The binder covers a surface built from an N-terminal strand and the two helices that follow it, with a hydrophobic patch bordered by charged and polar side chains. This surface belongs to a plasmid stabilization system protein from Cyanobacteriota, and the binder is a 120-residue nanobody.

Target sequence: MSYSVEFTLDATAEIEALTPTIQERILRKVRWLLDNFEQVNHQALSANLSGLFKLRVGDYRVIYSFVITEKRIIIHKVGHRSSIYS

Starting nanobody: QVQLVESGGGLVQAGGSLRLSCAASGFTLSTYTVNWFRRAPGKEREFVAAIFRGSGFPFYTDSVQGRFTISRDHAKNTVSLQMNSLRPEDTAVYYCAAVRRRGGITTVYWGQGTRVTVSA

Computed backbone of the complex, before any changes:
Amino acid sequence: MSYSVEFTLDATAEIEALTPTIQERILRKVRWLLDNFEQVNHQALSANLSGLFKLRVGDYRVIYSFVITEKRIIIHKVGHRSSIYS
Amino acid sequence: QVQLVESGGGLVQAGGSLRLSCAASGFTLSTYTVNWFRRAPGKEREFVAAIFRGSGFPFYTDSVQGRFTISRDHAKNTVSLQMNSLRPEDTAVYYCAAVRRRGGITTVYWGQGTRVTVSA
Repeated sequence: MSYSVEFTLDATAEIEALTPTIQERILRKVRWLLDNFEQVNHQALSANLSGLFKLRVGDYRVIYSFVITEKRIIIHKVGHRSSIYS
Repeated sequence: QVQLVESGGGLVQAGGSLRLSCAASGFTLSTYTVNWFRRAPGKEREFVAAIFRGSGFPFYTDSVQGRFTISRDHAKNTVSLQMNSLRPEDTAVYYCAAVRRRGGITTVYWGQGTRVTVSA
């Protein structure tokens, strides 16, 4: 059973602002995350229990959460590792 | 004045096809990322597909992957959603949204929606 995905408007806008090459790399990795969701060792964003996870794509990060009972993944933010945690 | 308008909805039998269109007036749609969403009766709005500005990369939710195709027509200032192999569970009001970020400012335009009904 596959997971549905939701991009927030912020995440959509952040991806839109990237160069075409970076956009494609990020979107292919998000597709990989969806296809391999149950096998992935999800990396927590921080030591706290915020429920947020990070996906690394070169120097970029995708911040996501998920609702297992609804089989839904939410992409919250996308940005360069140097600025995304601000 | 700026407008984003969906069209192409209607009634179709399961297994059939429809082509939805998202047309912009007052702005150039090819400089925006375009999302399609849908809202089924009694359900929350869900993401269906996106086509990103620049790369033109399409992204689909899993339930429509391989059946739906999103594409741009720069000359007509539109984005289309070709929906093949339709199922009753695809019944919904379909909305498009145009999203662009410039100089830290995000601009979003929404359409009003077009109804798609897929009968068994």

Numbering is sequential along each chain and follows no antibody scheme. All structures and outcomes here are computed predictions, not laboratory measurements. Each variant is made from the baseline, the best design so far, and compared with it.

## Variant 1: I105T

The binder's Ile105, in CDR3, has no lasting contact with the target. Replacing it with threonine is predicted to be harmless but brings no gain, so the baseline stands. Thr105 also stays clear of the target, which probably explains the indifference.

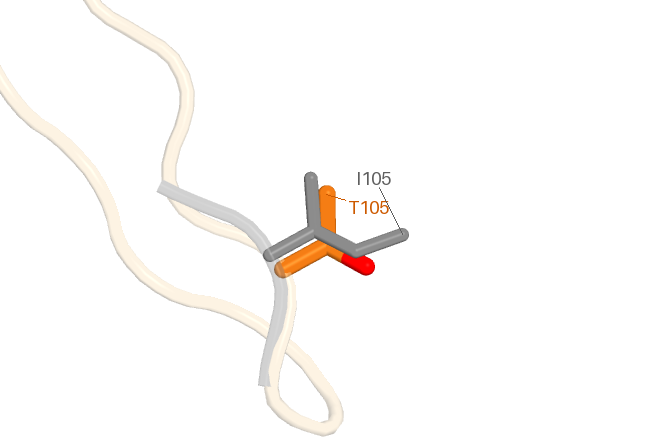
I105T, with the old side chain in gray and the new in orange; target residues, blue in close-ups, are too distant to appear here. These views use one predicted model apiece and draw its polar contacts as dashes; only those that persist from model to model count as bonds in the text.

## Variant 2: F52Y

In CDR2, Phe52 rests against the target's Ile15 and Leu27. With tyrosine here the modelled interface improves, and F52Y enters the baseline. The ring keeps both partners and also reaches the target's Gln23, although the backbones of binder residues 53 and 55 lose their hydrogen bonds to that residue. A ring with a polar tip may suit this boundary between hydrophobic and polar surface.

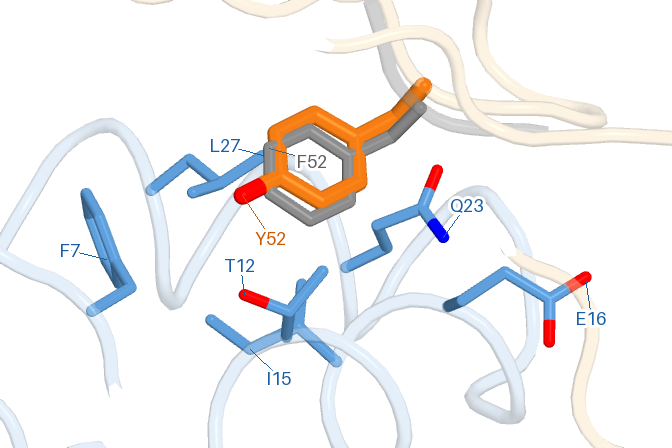
F52Y among target residues including Ile15, Glu16, Gln23 and Leu27.

## Variant 3: V108P

Proline replaces Val108, a CDR3 residue that touches the target's Leu9. Predicted affinity is lower, and valine stays. Pro108 makes no persistent target contact, so the cost likely comes from uncovering Leu9, perhaps compounded by proline's constraint on the backbone.

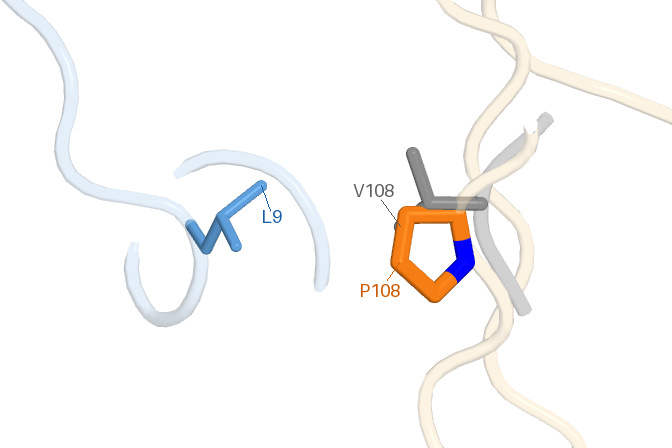
V108P beside the target's Leu9.

## Variant 4: S55L

Ser55 of CDR2 lies against the target's Pro20 and hydrogen-bonds to its Gln23. The substitution to leucine is computed to be unfavorable and is dropped. Leu55 still meets Pro20, but its side chain cannot form the hydrogen bond. The binder's Arg53 and Val108 also lose packing, suggesting that the added bulk shifts the fit.

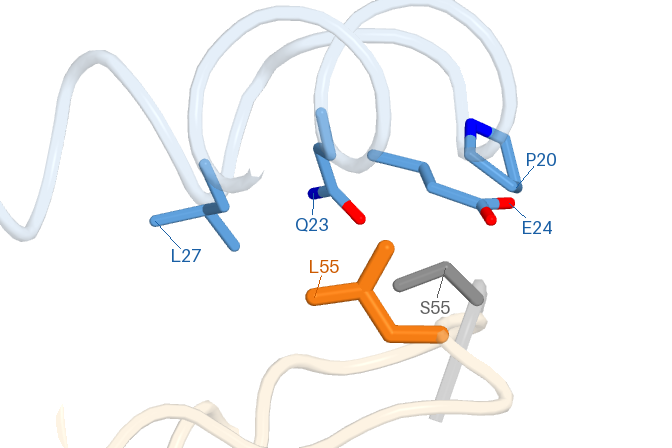
S55L with the target's Pro20, Gln23, Glu24 and Leu27.

## Variant 5: Y52R

Arginine takes the place of the binder's Tyr52, which contacts Ile15, Gln23 and Leu27 on the target. The modelled interface deteriorates sharply, and tyrosine is retained. The nanobody can no longer be placed reliably, so there are no contacts to interpret. A flexible, charged chain is plausibly a poor substitute for a ring against hydrophobic side chains.

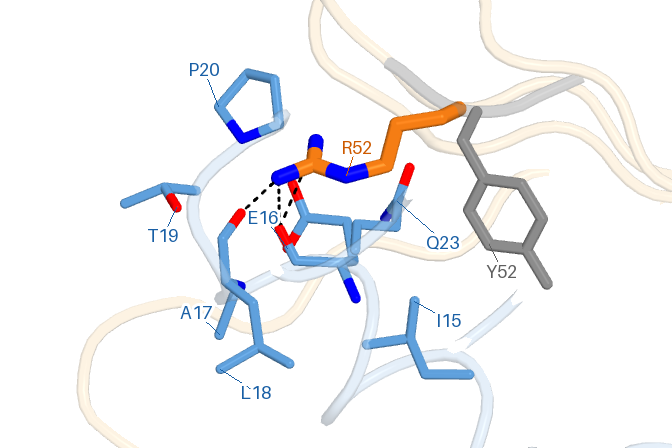
Y52R with nearby target residues, including Ile15, Glu16, Pro20 and Gln23.

## Variant 6: T33H

Thr33, in CDR1, sits against the target's Glu16. Histidine at this position is predicted to be very harmful and is not kept. No trustworthy arrangement of the complex emerges. One possibility is that the imidazole ring needs more room than the site offers.

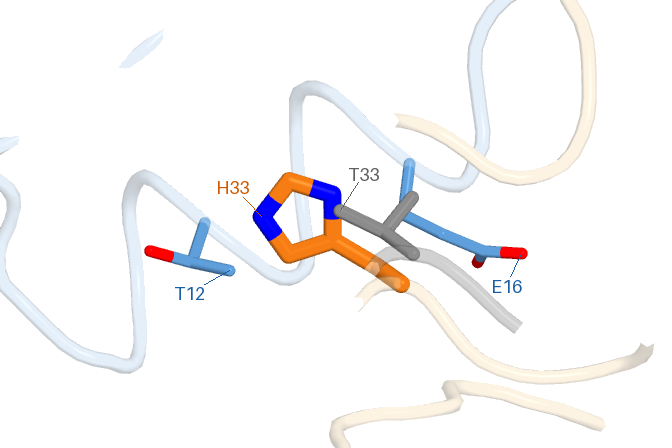
T33H near the target's Thr12 and Glu16.

## Variant 7: F59Y

The CDR2 residue Phe59 nestles among the target's Phe7, Leu27, Val30, Arg31 and Leu34. With tyrosine, predicted affinity is much lower, so the baseline is unchanged. Tyr59 picks up the target's Val5 but loses Val30 and Leu34, and the backbone of binder Phe47 gives up its hydrogen bond to target Glu6. The hydroxyl is probably hard to bury in this hydrophobic pocket, and new contacts from the binder's Asn35 and Trp110 do not compensate.

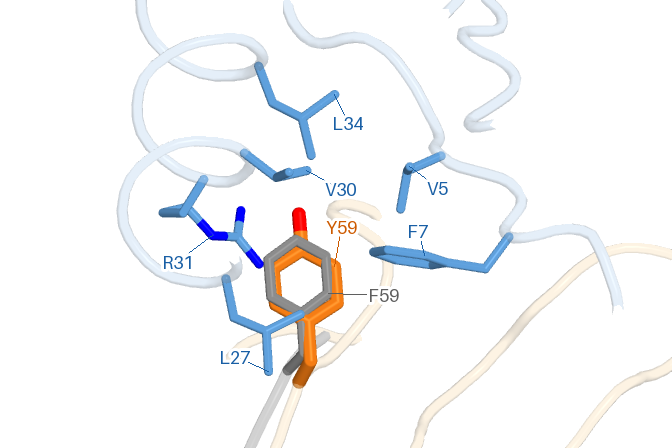
F59Y surrounded by the target's Val5, Phe7, Leu27, Val30, Arg31 and Leu34.

## Variant 8: F59W

The binder's Phe59, in the same largely hydrophobic pocket, now becomes tryptophan. This is computed to be strongly unfavorable, and phenylalanine remains. Trp59 keeps most of the pocket contacts, trading the target's Leu34 for Val5. Meanwhile, binder Phe47 loses its packing against target Val5 and Phe7 and its hydrogen bond to Glu6. The larger ring seems to push the framework away from the target's strand.

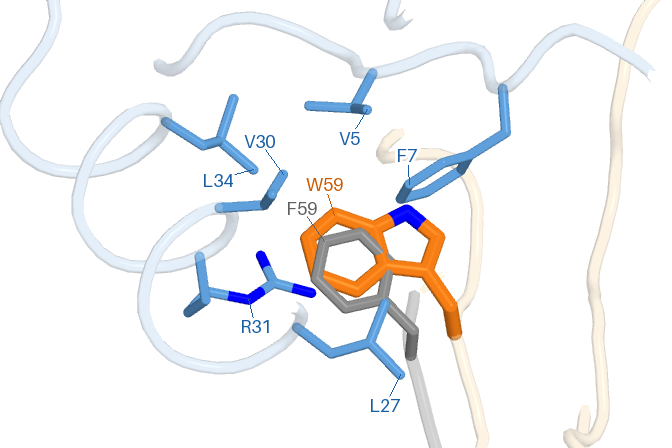
F59W with the target's Val5, Phe7, Leu27, Val30, Arg31 and Leu34.

## Variant 9: G54I

Gly54 in CDR2 only grazes the target's Pro20. When it becomes isoleucine, the modelled interface deteriorates, so glycine stays. Ile54 makes fuller contact with Pro20, but binder Arg53 loses its hydrogen bond to the backbone of target Glu16. A bulky, branched residue may distort this part of the loop.

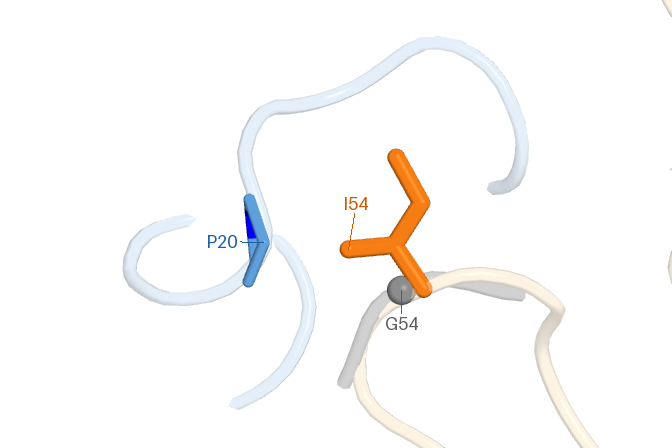
G54I next to the target's Pro20.

## Variant 10: F59N

Asparagine replaces binder Phe59, whose ring touches the target's Phe7, Leu27, Val30, Arg31 and Leu34. Predicted affinity is far lower, and the substitution is discarded. The binder's position on the target becomes uncertain. A small polar amide would presumably leave the hydrophobic pocket underfilled.

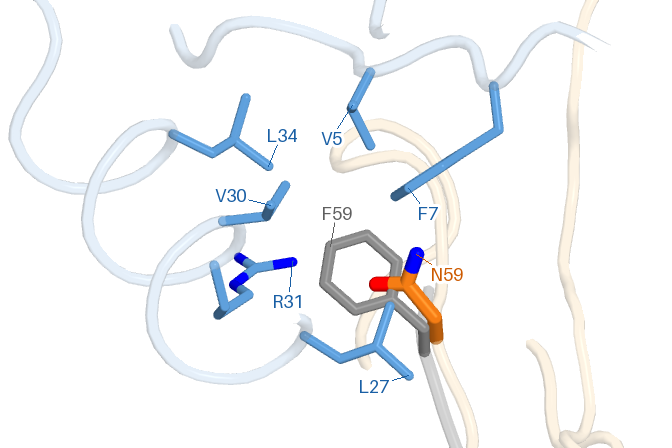
F59N amid target residues including Phe7, Leu27, Val30 and Leu34.

## Variant 11: F57M

Phe57 of CDR2 lies across the target's Glu24, Leu27 and Arg28. Methionine is computed to be about neutral here, so the baseline keeps phenylalanine. Met57 covers the same residues, and the backbones of binder Arg53 and Ser55 regain hydrogen bonds to target Gln23. A sizeable nonpolar side chain appears sufficient, even without a ring.

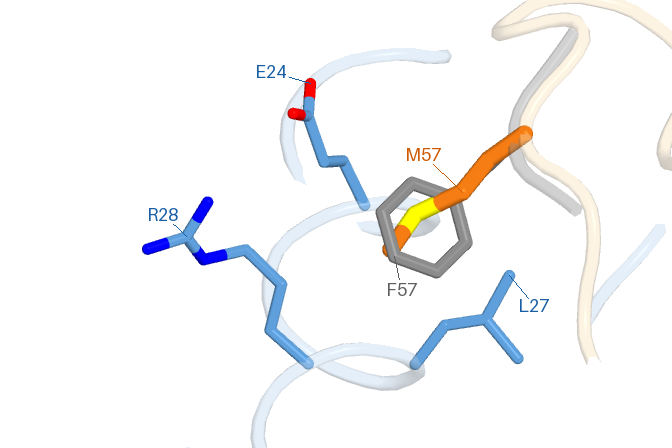
F57M against the target's Glu24, Leu27 and Arg28.

## Variant 12: T33V

This substitution exchanges the hydroxyl of binder Thr33, a residue touching target Glu16, for a methyl group. It is predicted to be helpful, and the baseline becomes T33V/F52Y. Val33 still touches Glu16, which binder Tyr52 now reaches too. Binder Val99 gains contact with target Leu9, while binder Ser55 loses its hydrogen bond to target Gln23. Valine preserves threonine's compact shape and may be easier to bury.

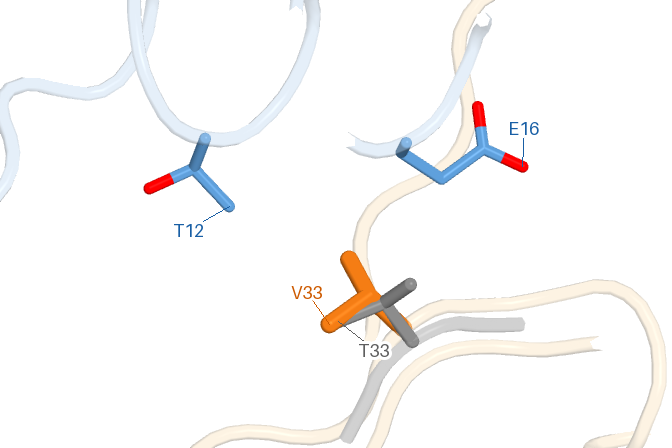
T33V with the target's Thr12 and Glu16.

## Variant 13: R53S

Arg53 in CDR2 leans on the target's Glu16, forms a salt bridge with it and hydrogen-bonds to its backbone. With serine, predicted affinity is higher, making T33V/F52Y/R53S the baseline. Ser53 hydrogen-bonds to Glu16 through both backbone and side chain, and binder Ser55 recovers its bonds to target Gln23. The binder's Arg100 and Arg101 lose contacts with Glu16. The short side chain may let CDR2 settle into a hydrogen-bond network worth more than the salt bridge.

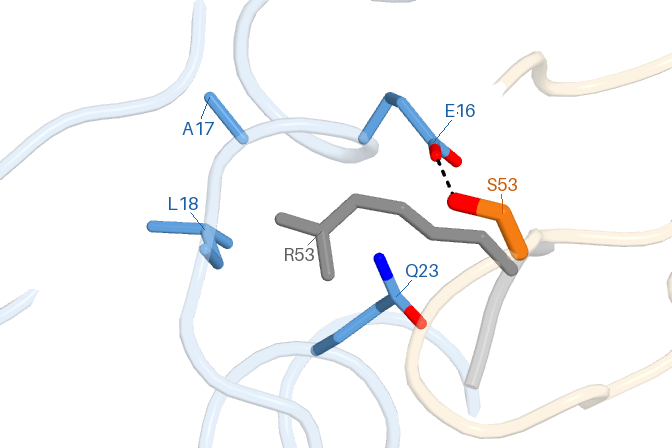
R53S beside the target's Glu16, Ala17, Leu18 and Gln23.

## Variant 14: G54A

Alanine replaces binder Gly54, which now lightly brushes the target's Glu16, Pro20 and Gln23. The modelled interface holds about steady, and the change is not carried forward. Ala54 rests on Pro20, and the binder's Arg100 and Arg101 return to Glu16, but its Ser53 loses a hydrogen bond there. A methyl group apparently fits, with gains and losses cancelling.

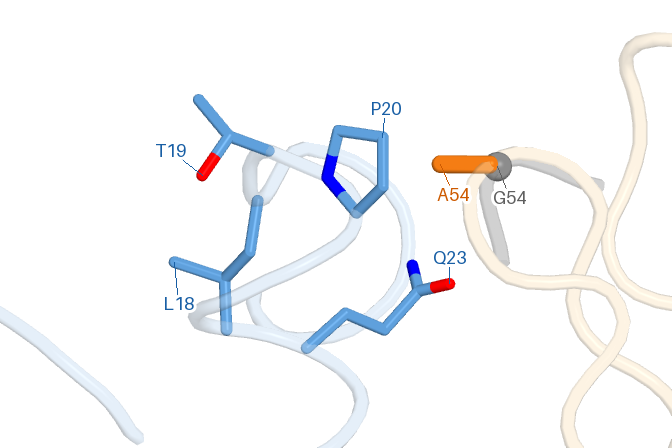
G54A near the target's Leu18, Thr19, Pro20 and Gln23.

## Variant 15: F57D

The binder's Phe57, spanning target Glu24, Leu27 and Arg28, becomes aspartate. The result is computed to be highly unfavorable, leaving the baseline as it is. Asp57 loses that packing and brings a negative charge close to Glu24. Binder Ser55, Thr61 and Asp62 also lose hydrogen bonds. Repulsion and the loss of nonpolar cover probably both contribute.

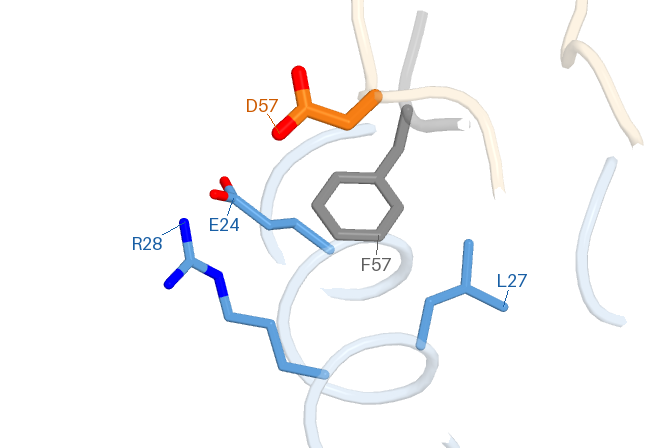
F57D with the target's Glu24, Leu27 and Arg28.

## Variant 16: V99Q

Val99 in CDR3 contacts the target's Leu9, Thr12 and Ala13. Glutamine leaves predicted affinity essentially unchanged, so valine stays. Gln99 keeps Leu9 and Thr12, loses Ala13 and adds a hydrogen bond to the Leu9 backbone. Other contacts come and go across the interface, in what looks like an even trade.

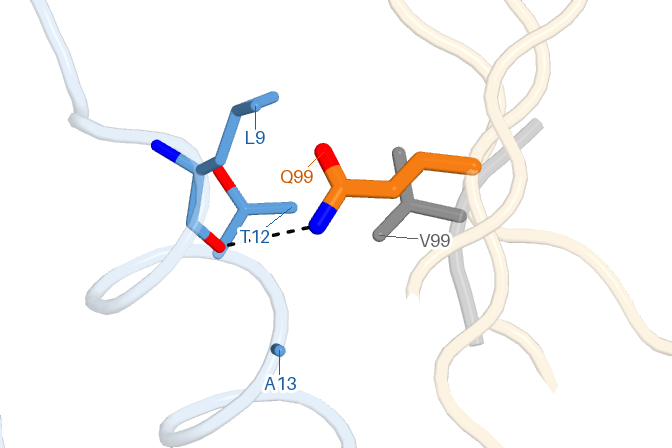
V99Q alongside the target's Leu9, Thr12 and Ala13.

## Variant 17: V33R

Arginine replaces binder Val33, which abuts the target's Glu16. The substitution is predicted to be severely harmful, and valine is retained. Arg33 forms no salt bridge with Glu16, instead contacting target Phe7 and Thr12 and hydrogen-bonding to the latter. Binder Phe47 and Asp62 lose their hydrogen bonds to target Glu6 and Tyr3, respectively. As with histidine, the likely problem is too much bulk for a compact site.

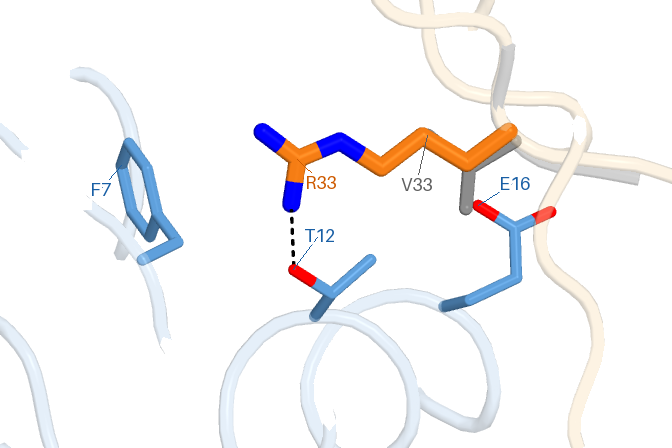
V33R among the target's Phe7, Thr12 and Glu16.

## The resulting design

The best design is T33V/F52Y/R53S. Its modelled interface is greatly improved over that of the starting nanobody and is predicted with confidence.

Final sequence: QVQLVESGGGLVQAGGSLRLSCAASGFTLSTYVVNWFRRAPGKEREFVAAIYSGSGFPFYTDSVQGRFTISRDHAKNTVSLQMNSLRPEDTAVYYCAAVRRRGGITTVYWGQGTRVTVSA

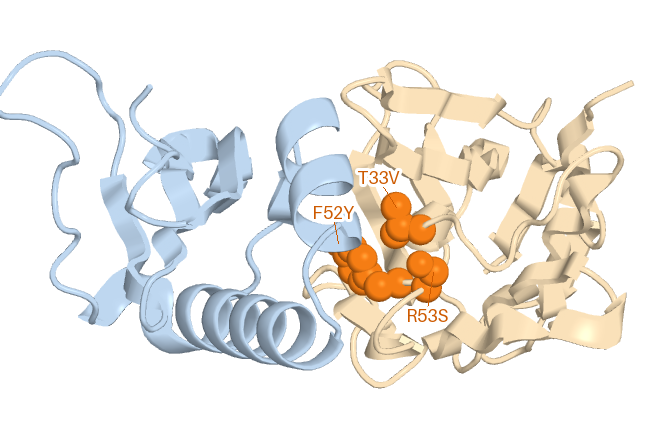
The final complex, with the target in pale blue, the binder in pale orange and the side chains changed by T33V/F52Y/R53S as orange spheres.

## What the target favors

The predictions favor a binder whose CDR2 covers the hydrophobic surface around the target's Leu27. Binder position 59 appears to need phenylalanine, since adding a hydroxyl, enlarging the ring or switching to a small amide is each computed to be very costly. Position 52 favors an aromatic ring, with tyrosine ahead of phenylalanine, while position 57 accepts either phenylalanine or methionine.

Around the target's Glu16, Pro20 and Gln23, the predictions favor compact binder residues: valine at 33, serine at 53 and 55, and glycine or alanine at 54. In CDR3, Val108 helps cover target Leu9, position 99 takes valine or glutamine, and position 105 tolerates threonine. The binder's Phe47, Thr61 and Asp62 hold the target's N-terminal segment. They are not varied here, but losses of their contacts accompany several large predicted setbacks.

The changes to avoid in the binder, on this evidence, are bulky side chains at 33, 54 and 55, arginine at 52, aspartate at 57 and proline at 108. The target's Glu16 may seem to invite a positive partner, yet at both binder positions 33 and 53 the predictions favor a small neutral side chain over arginine.